The starting design was a nanobody that sat against its target, a FeoA-like domain-containing protein from Marispirochaeta, using framework residues as well as its CDR2 and CDR3 loops.

Target sequence: MRHSDGNTMMTLRTPADLRTGRSCRVSALGKGRSFRARMVSLGIRPGAILTVVGGHGAGPRLLQVGPQRVMIGAEMVRHIFVTEEPYNE

Starting nanobody: EVQLVESGGGLVQPGGSLRLSCAASGRTFRLDKVGWFRQAPGQEREFVALIDLFGGSTDYSDSAKGRFTISRDNAKNTVYLQMNSLKPEDTGVYFCAARDFSPTLDTYWGQGTQVTVSS

Modelled complex:
Amino acid sequence: MRHSDGNTMMTLRTPADLRTGRSCRVSALGKGRSFRARMVSLGIRPGAILTVVGGHGAGPRLLQVGPQRVMIGAEMVRHIFVTEEPYNE
Amino acid sequence: EVQLVESGGGLVQPGGSLRLSCAASGRTFRLDKVGWFRQAPGQEREFVALIDLFGGSTDYSDSAKGRFTISRDNAKNTVYLQMNSLKPEDTGVYFCAARDFSPTLDTYWGQGTQVTVSS
Repeated sequence: MRHSDGNTMMTLRTPADLRTGRSCRVSALGKGRSFRARMVSLGIRPGAILTVVGGHGAGPRLLQVGPQRVMIGAEMVRHIFVTEEPYNE
Repeated sequence: EVQLVESGGGLVQPGGSLRLSCAASGRTFRLDKVGWFRQAPGQEREFVALIDLFGGSTDYSDSAKGRFTISRDNAKNTVYLQMNSLKPEDTGVYFCAARDFSPTLDTYWGQGTQVTVSS
């Protein structure tokens, strides 16, 4: 069953739900204008590819965003909604 | 499998209130997060509120904070969005989404319920 009308499927997954080494694509950002602006300044915007480099459990995540590595706190990571990219895409 | 049905939408004047319901059925015992999103014509689907069913914590968009409350009925498989002080910009189709706490972390969506705020 399709979850969207031919567009990228939106999910409630976050980078915290992915194993280290996996990549994901940002589908949406939560909260509001200030949070979204902060994430965009780090390169975390809809369509961006993130790779989980480190972190586990309920803690923060270290994410590869382009050439940069960014530590995102646990509370903030909950508002980065993603879809998992196929391996080696 | 999980099925979600939203209800409670309608036409309301600015300043009014509505309570949306998201009733879940099927294999609901592993749902760990339920959220509300909204979409106006020609716009991307926008986050509104999220509740963690295991810990009870809630999160809101900036536009919803202070006006909307997400909650659940402990006796039912139902999540609510109480919307107060409604504004015309709140107009849109409101969708419920639920995440299955399984290895695939599947997300299920309802069909949506229309909310129209107009004088």

Residues are numbered sequentially along each chain, not by an antibody convention. All structures and binding effects here were computed, not observed.

The binder's Phe37, Leu50, Ala97 and Arg99 surrounded target Leu12, while Leu105, Thr107 and Trp109 lay along the same loop. Framework Phe47 rested on target Gly30, His79 and Phe81. Salt bridges joined binder Arg99 to target Asp17 and binder Asp59 to target Arg78.

With L50I/R99N, the first variant was predicted to bind more loosely, and the starting design was retained. No reliable pose emerged. Both original residues had touched target Leu12, and short, neutral asparagine could not reproduce the CDR3 arginine's salt bridge to Asp17, though either substitution could have been responsible.

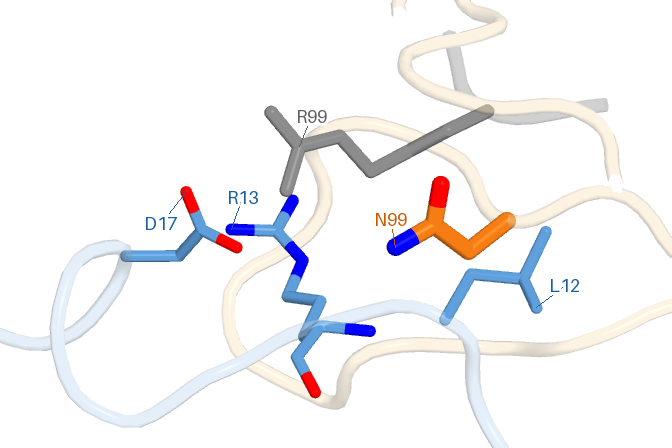
R99N beside target Leu12, Arg13 and Asp17, with the old side chain gray, the new one orange and the target blue. The close-ups each come from a single predicted structure, whose polar contacts are dashed; the description keeps to bonds found in a majority of the models.

T58I/L105G left an about equally good binder in the prediction and was not adopted. CDR2 position 58 made no lasting contact with either side chain. In CDR3, glycine gave up leucine's packing on target Arg13 and Asp17 and only grazed Arg13, suggesting that this packing was dispensable here.

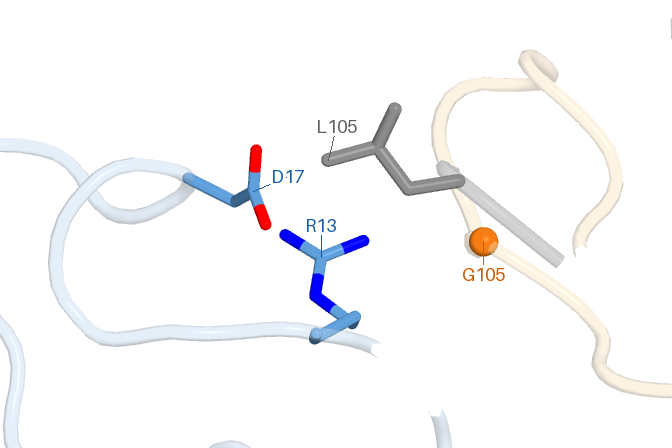
L105G beside target Arg13 and Asp17.

Predicted affinity for T104R/T107K improved, making it the best design so far. Arg104 hydrogen-bonded through its backbone to target Arg13, which threonine had only brushed. Lys107 lost threonine's hydrogen bond to the Leu12 backbone but laid its long chain against Met9 and Thr11. The pose shifted: binder Leu50 moved from target Leu12 to Phe81, and Asp59 lost its salt bridge to Arg78. Neither CDR3 substitution could be credited separately.

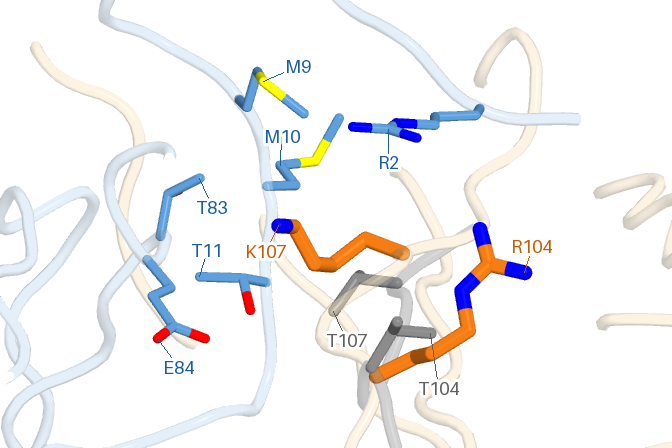
T107K and T104R, with the old binder laid onto the new pose, near target Met9, Met10, Thr11 and Glu84.

Against this new best, L50R/L105Q was predicted to be far weaker, with no dependable pose. Leu50 had packed on target Phe81, and Leu105 on Arg13, Leu18 and Glu84. Making both leucines polar may have removed packing that the shifted arrangement needed.

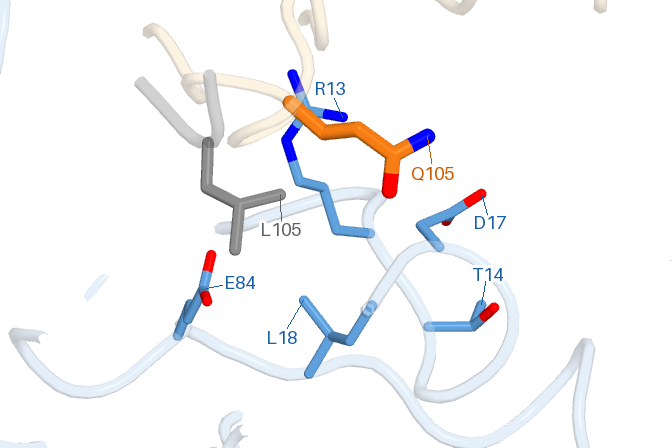
L105Q, laid onto the earlier pose, near target Arg13, Asp17, Leu18 and Glu84.

Swapping in K33V/L50R/L105Q was expected to leave a much weaker binder. CDR1 Lys33 had scarcely reached target Leu12, and a hydrophobic valine there did not rescue the previous pair: the placement remained uncertain.

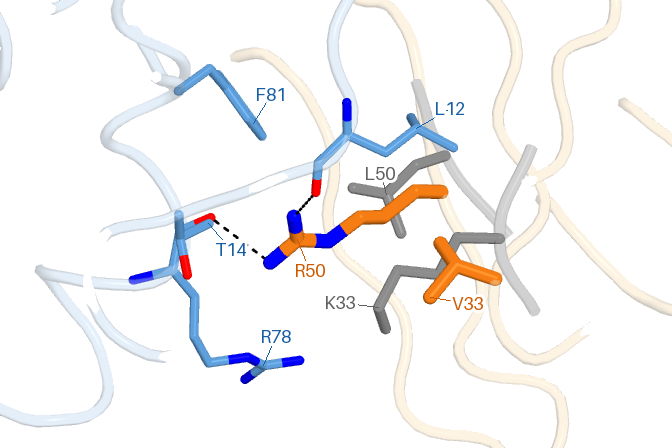
L50R and K33V near target Leu12, Thr14, Arg78 and Phe81.

The R30S/L105Q variant was modelled as binding far more loosely, again without a trustworthy pose. CDR1 Arg30 had made no steady contact, so suspicion fell on L105Q in this background, as it was common to these three variants.

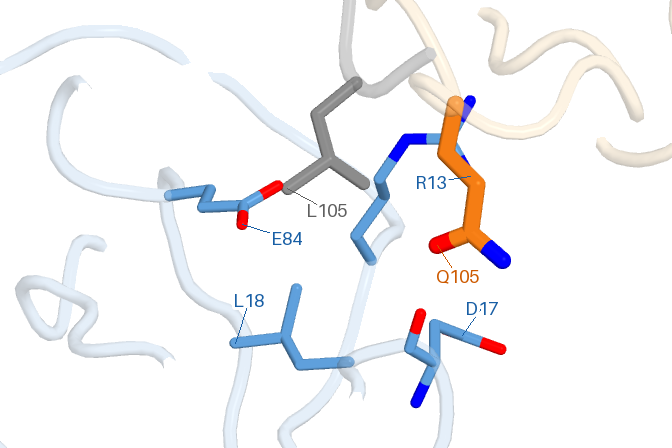
L105Q, laid onto the earlier pose, beside target Arg13, Asp17, Leu18 and Glu84.

R99L/R104W left a far weaker binder in the prediction, and no convincing placement. Arg99 had packed on target Leu12 and paired with Asp17, despite lying near positive Arg13. Leucine could offer packing but no charge. Tryptophan also added bulk where Arg104 had bonded through its backbone to Arg13.

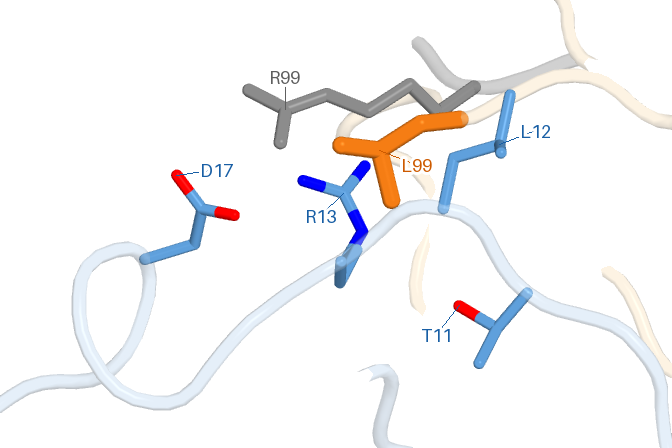
R99L, laid onto the earlier pose, near target Leu12, Arg13 and Asp17.

Computed affinity for L50R/K107T fell. Arg50 exchanged leucine's packing on target Phe81 for a hydrogen bond to the Arg78 backbone, close to that residue's like charge. The restored Thr107 touched Thr11 but not Met9. Binder Asp59 regained its salt bridge, but framework packing on target Ala28 and some on Met10 disappeared, perhaps outweighing it.

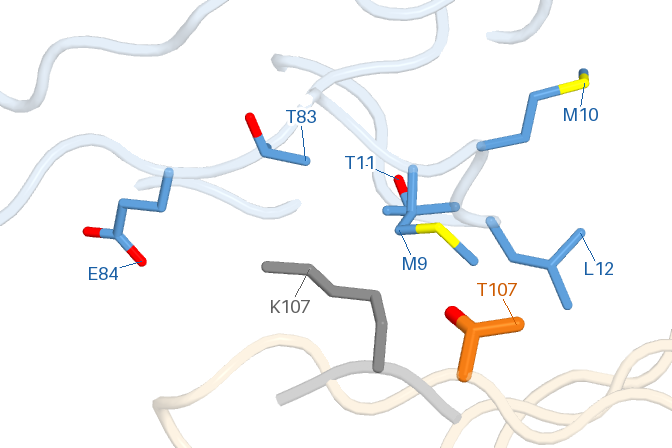
K107T near target Met9, Met10, Thr11 and Leu12.

Compared with the best design so far, G35S/A98S/K107F was predicted to be much weaker, and its pose was unresolved. Binder Gly35 and Ala98 had lain just within reach of target Leu12, where serines may have been too large or too polar. Phenylalanine also replaced the flexible lysine against Met9 and Thr11 with a rigid ring.

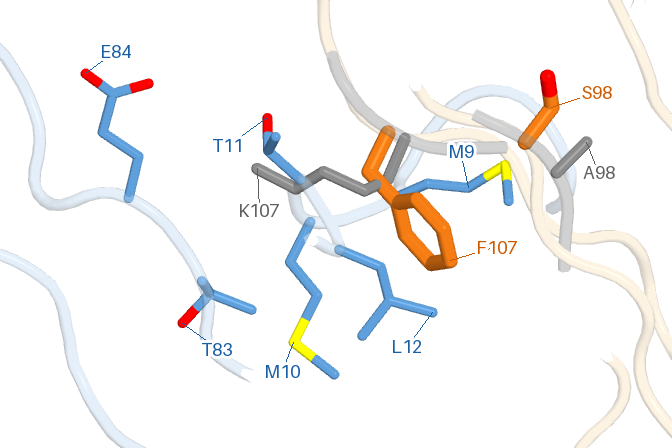
K107F and A98S near target Met9, Thr11 and Leu12.

Introducing R99W/L105R/K107H was expected to weaken binding greatly, and it gave no reliable pose. Three CDR3 contacts changed together. Tryptophan could not form the salt bridge to target Asp17, arginine replaced a leucine beside positive Arg13, and histidine replaced the lysine on Met9 and Thr11.

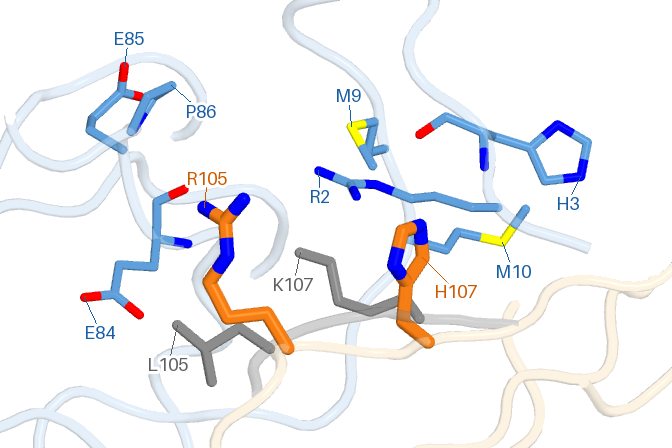
K107H and L105R, laid onto the earlier pose, near target Met9, Met10 and Glu84.

With L105Q/D106N/K107T, the binder was predicted to hold more tightly, and it became the best design so far. Gln105 hydrogen-bonded to target Arg13 and packed on Arg13 and Asp17, while Thr107 recovered the bond to the Leu12 backbone. Asn106 lost aspartate's slight contact with Arg13. The pose shifted again: binder Ala97 packed on Leu12, Arg99 bonded to its backbone, and Asp59 paired with Arg78. Glutamine, unsuccessful alongside Asp106 and Lys107, apparently depended on its neighbours.

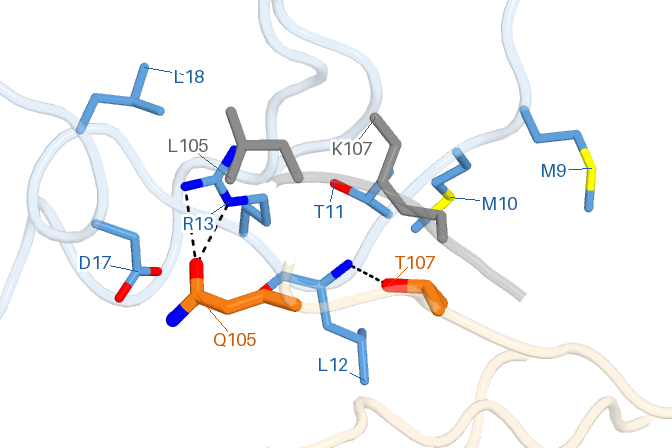
K107T and L105Q near target Thr11, Leu12, Arg13 and Asp17.

K33V/L50R left a stronger binder in the prediction and was carried forward. Val33 packed on target Leu12, which lysine had hardly touched, and Thr107 also closed on it. Arg50 gave up leucine's contact with Leu12 to pack on Arg78 and bond to its backbone, despite their like charges. Valine plausibly took over the hydrophobic role. This design differed from the far weaker K33V/L50R/L105Q variant only by D106N/K107T, showing how much the CDR3 context mattered in the models.

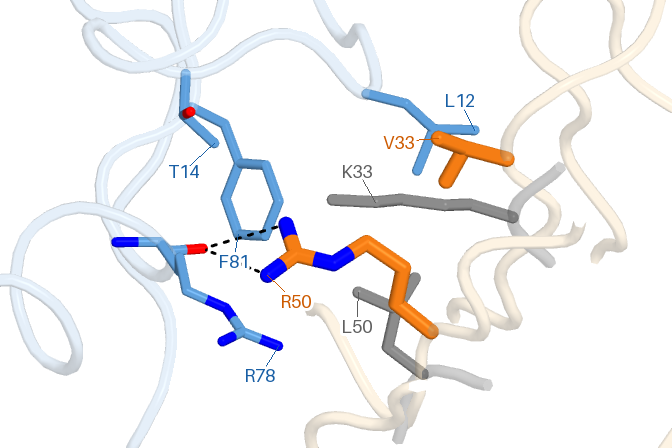
L50R and K33V beside target Leu12, Thr14, Arg78 and Phe81.

Predicted affinity for G35N/R104H was severely compromised, with no credible pose. Binder Gly35 and Arg104 had only skimmed target Leu12 and Arg13, respectively, so lost contacts explained little. As with serine earlier, a side chain at position 35 may have crowded Leu12.

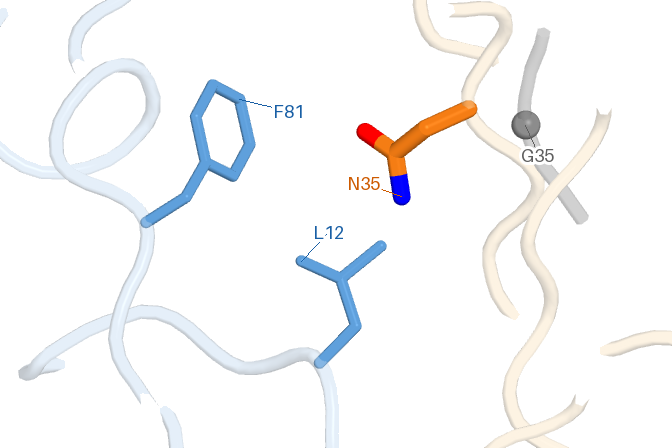
G35N near target Leu12 and Phe81.

Set against the best design so far, R50S/T58Y was computed to be far weaker and could not be placed reliably. Serine was probably too short either to reach target Arg78 as arginine had or to pack as leucine had. Thr58 had made no steady contact, though the large tyrosine might have contributed.

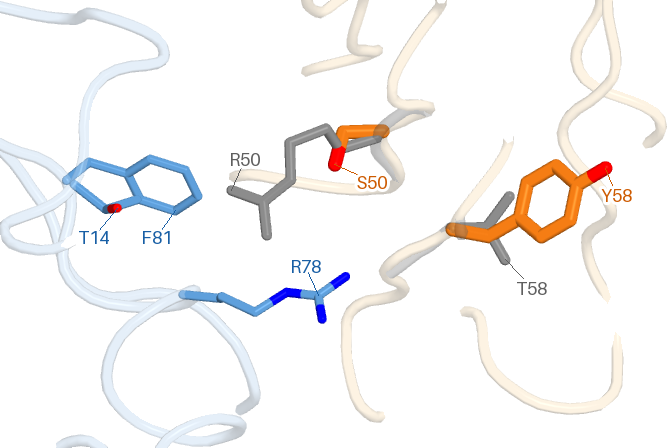
R50S and T58Y, laid onto the earlier pose, near target Thr14, Arg78 and Phe81.

Swapping in V33I/D52N was expected to leave an about equally good binder, and Val33 and Asp52 were retained. Isoleucine packed on target Leu12 as valine had. CDR2 Asp52 had only grazed Arg78, so losing that contact apparently cost little.

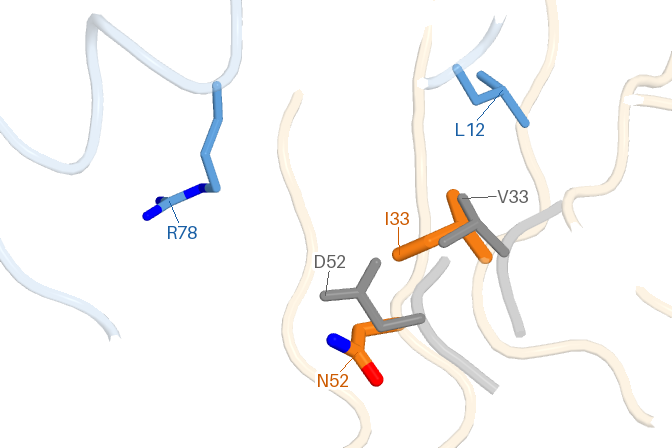
V33I and D52N near target Leu12 and Arg78.

The D59Y/R99I/R104L variant was predicted to bind far more loosely. Tyr59 packed on target Glu75 and Arg78 and hydrogen-bonded to Arg78, but forfeited the salt bridge. Ile99 packed on Leu12 and Arg13, losing both the Asp17 salt bridge and the bond to the Leu12 backbone. Leu104 made no steady contact. The pose shifted, with binder Arg50 turning to Asp17 and Asp62 losing its backbone bond to target Lys31. The new packing apparently could not replace the original polar contacts.

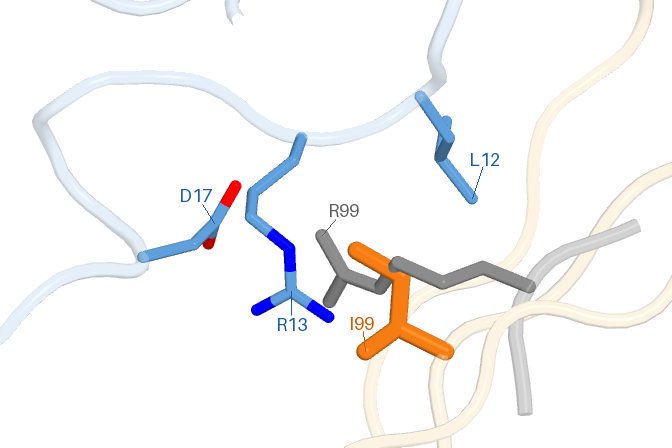
R99I beside target Leu12, Arg13 and Asp17.

S57E/Q105N left a much weaker binder in the prediction. CDR2 Glu57 formed a salt bridge to target Arg78, which serine had only brushed. The shorter Asn105 lost glutamine's hydrogen bond to Arg13, and binder Val33 came off Leu12. These losses may have mattered, but glycine had earlier been tolerated at 105, so the contacts did not fully explain so large a drop.

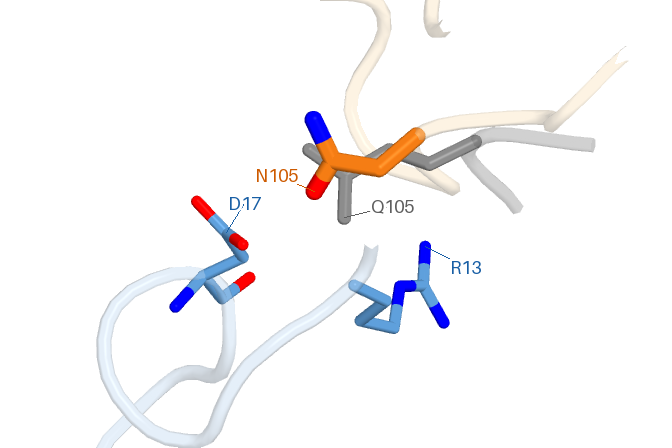
Q105N beside target Arg13 and Asp17.

The best design overall was therefore the one formed by adding K33V/L50R, which carried K33V/L50R/T104R/L105Q/D106N relative to the start. It was predicted to bind far better than the starting nanobody, with moderate confidence in its interface.

Final nanobody: EVQLVESGGGLVQPGGSLRLSCAASGRTFRLDVVGWFRQAPGQEREFVARIDLFGGSTDYSDSAKGRFTISRDNAKNTVYLQMNSLKPEDTGVYFCAARDFSPRQNTYWGQGTQVTVSS

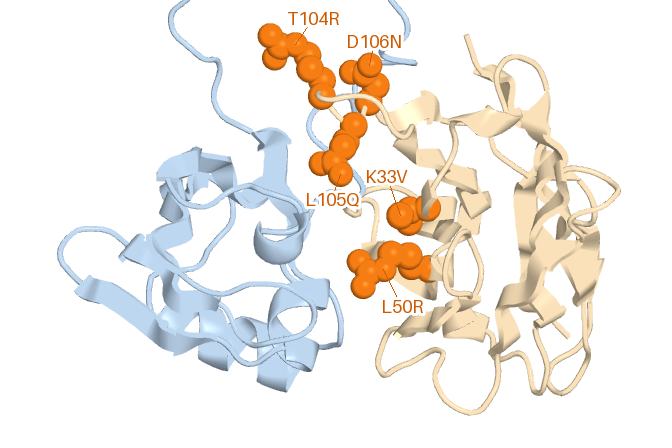
The whole final complex, with the target pale blue, the binder pale orange and side chains differing from the start as orange spheres.

The predictions favored a binder that enclosed target Leu12 with valine or isoleucine at 33, Phe37 and Ala97, and that hydrogen-bonded to the backbone of this loop through Arg99, Thr107 and Trp109. They favored opposite charges facing target Asp17 and Arg78, supplied by Arg99 and Asp59, with framework Phe47 on His79 and Phe81 and Asp62 against Lys31. Long polar side chains suited positions 50 and 105, but conditionally: Gln105 succeeded alongside Asn106 and Thr107, and Arg50 once Val33 had joined them.

The predictions disfavored every variant that replaced Arg99, gave Gly35 a side chain or put a ring at 104 or 107, although none of these substitutions was tested alone. An added salt bridge to Arg78 did not guarantee a predicted gain, and the best-rated design kept both the packing around Leu12 and the hydrogen bonds along its loop.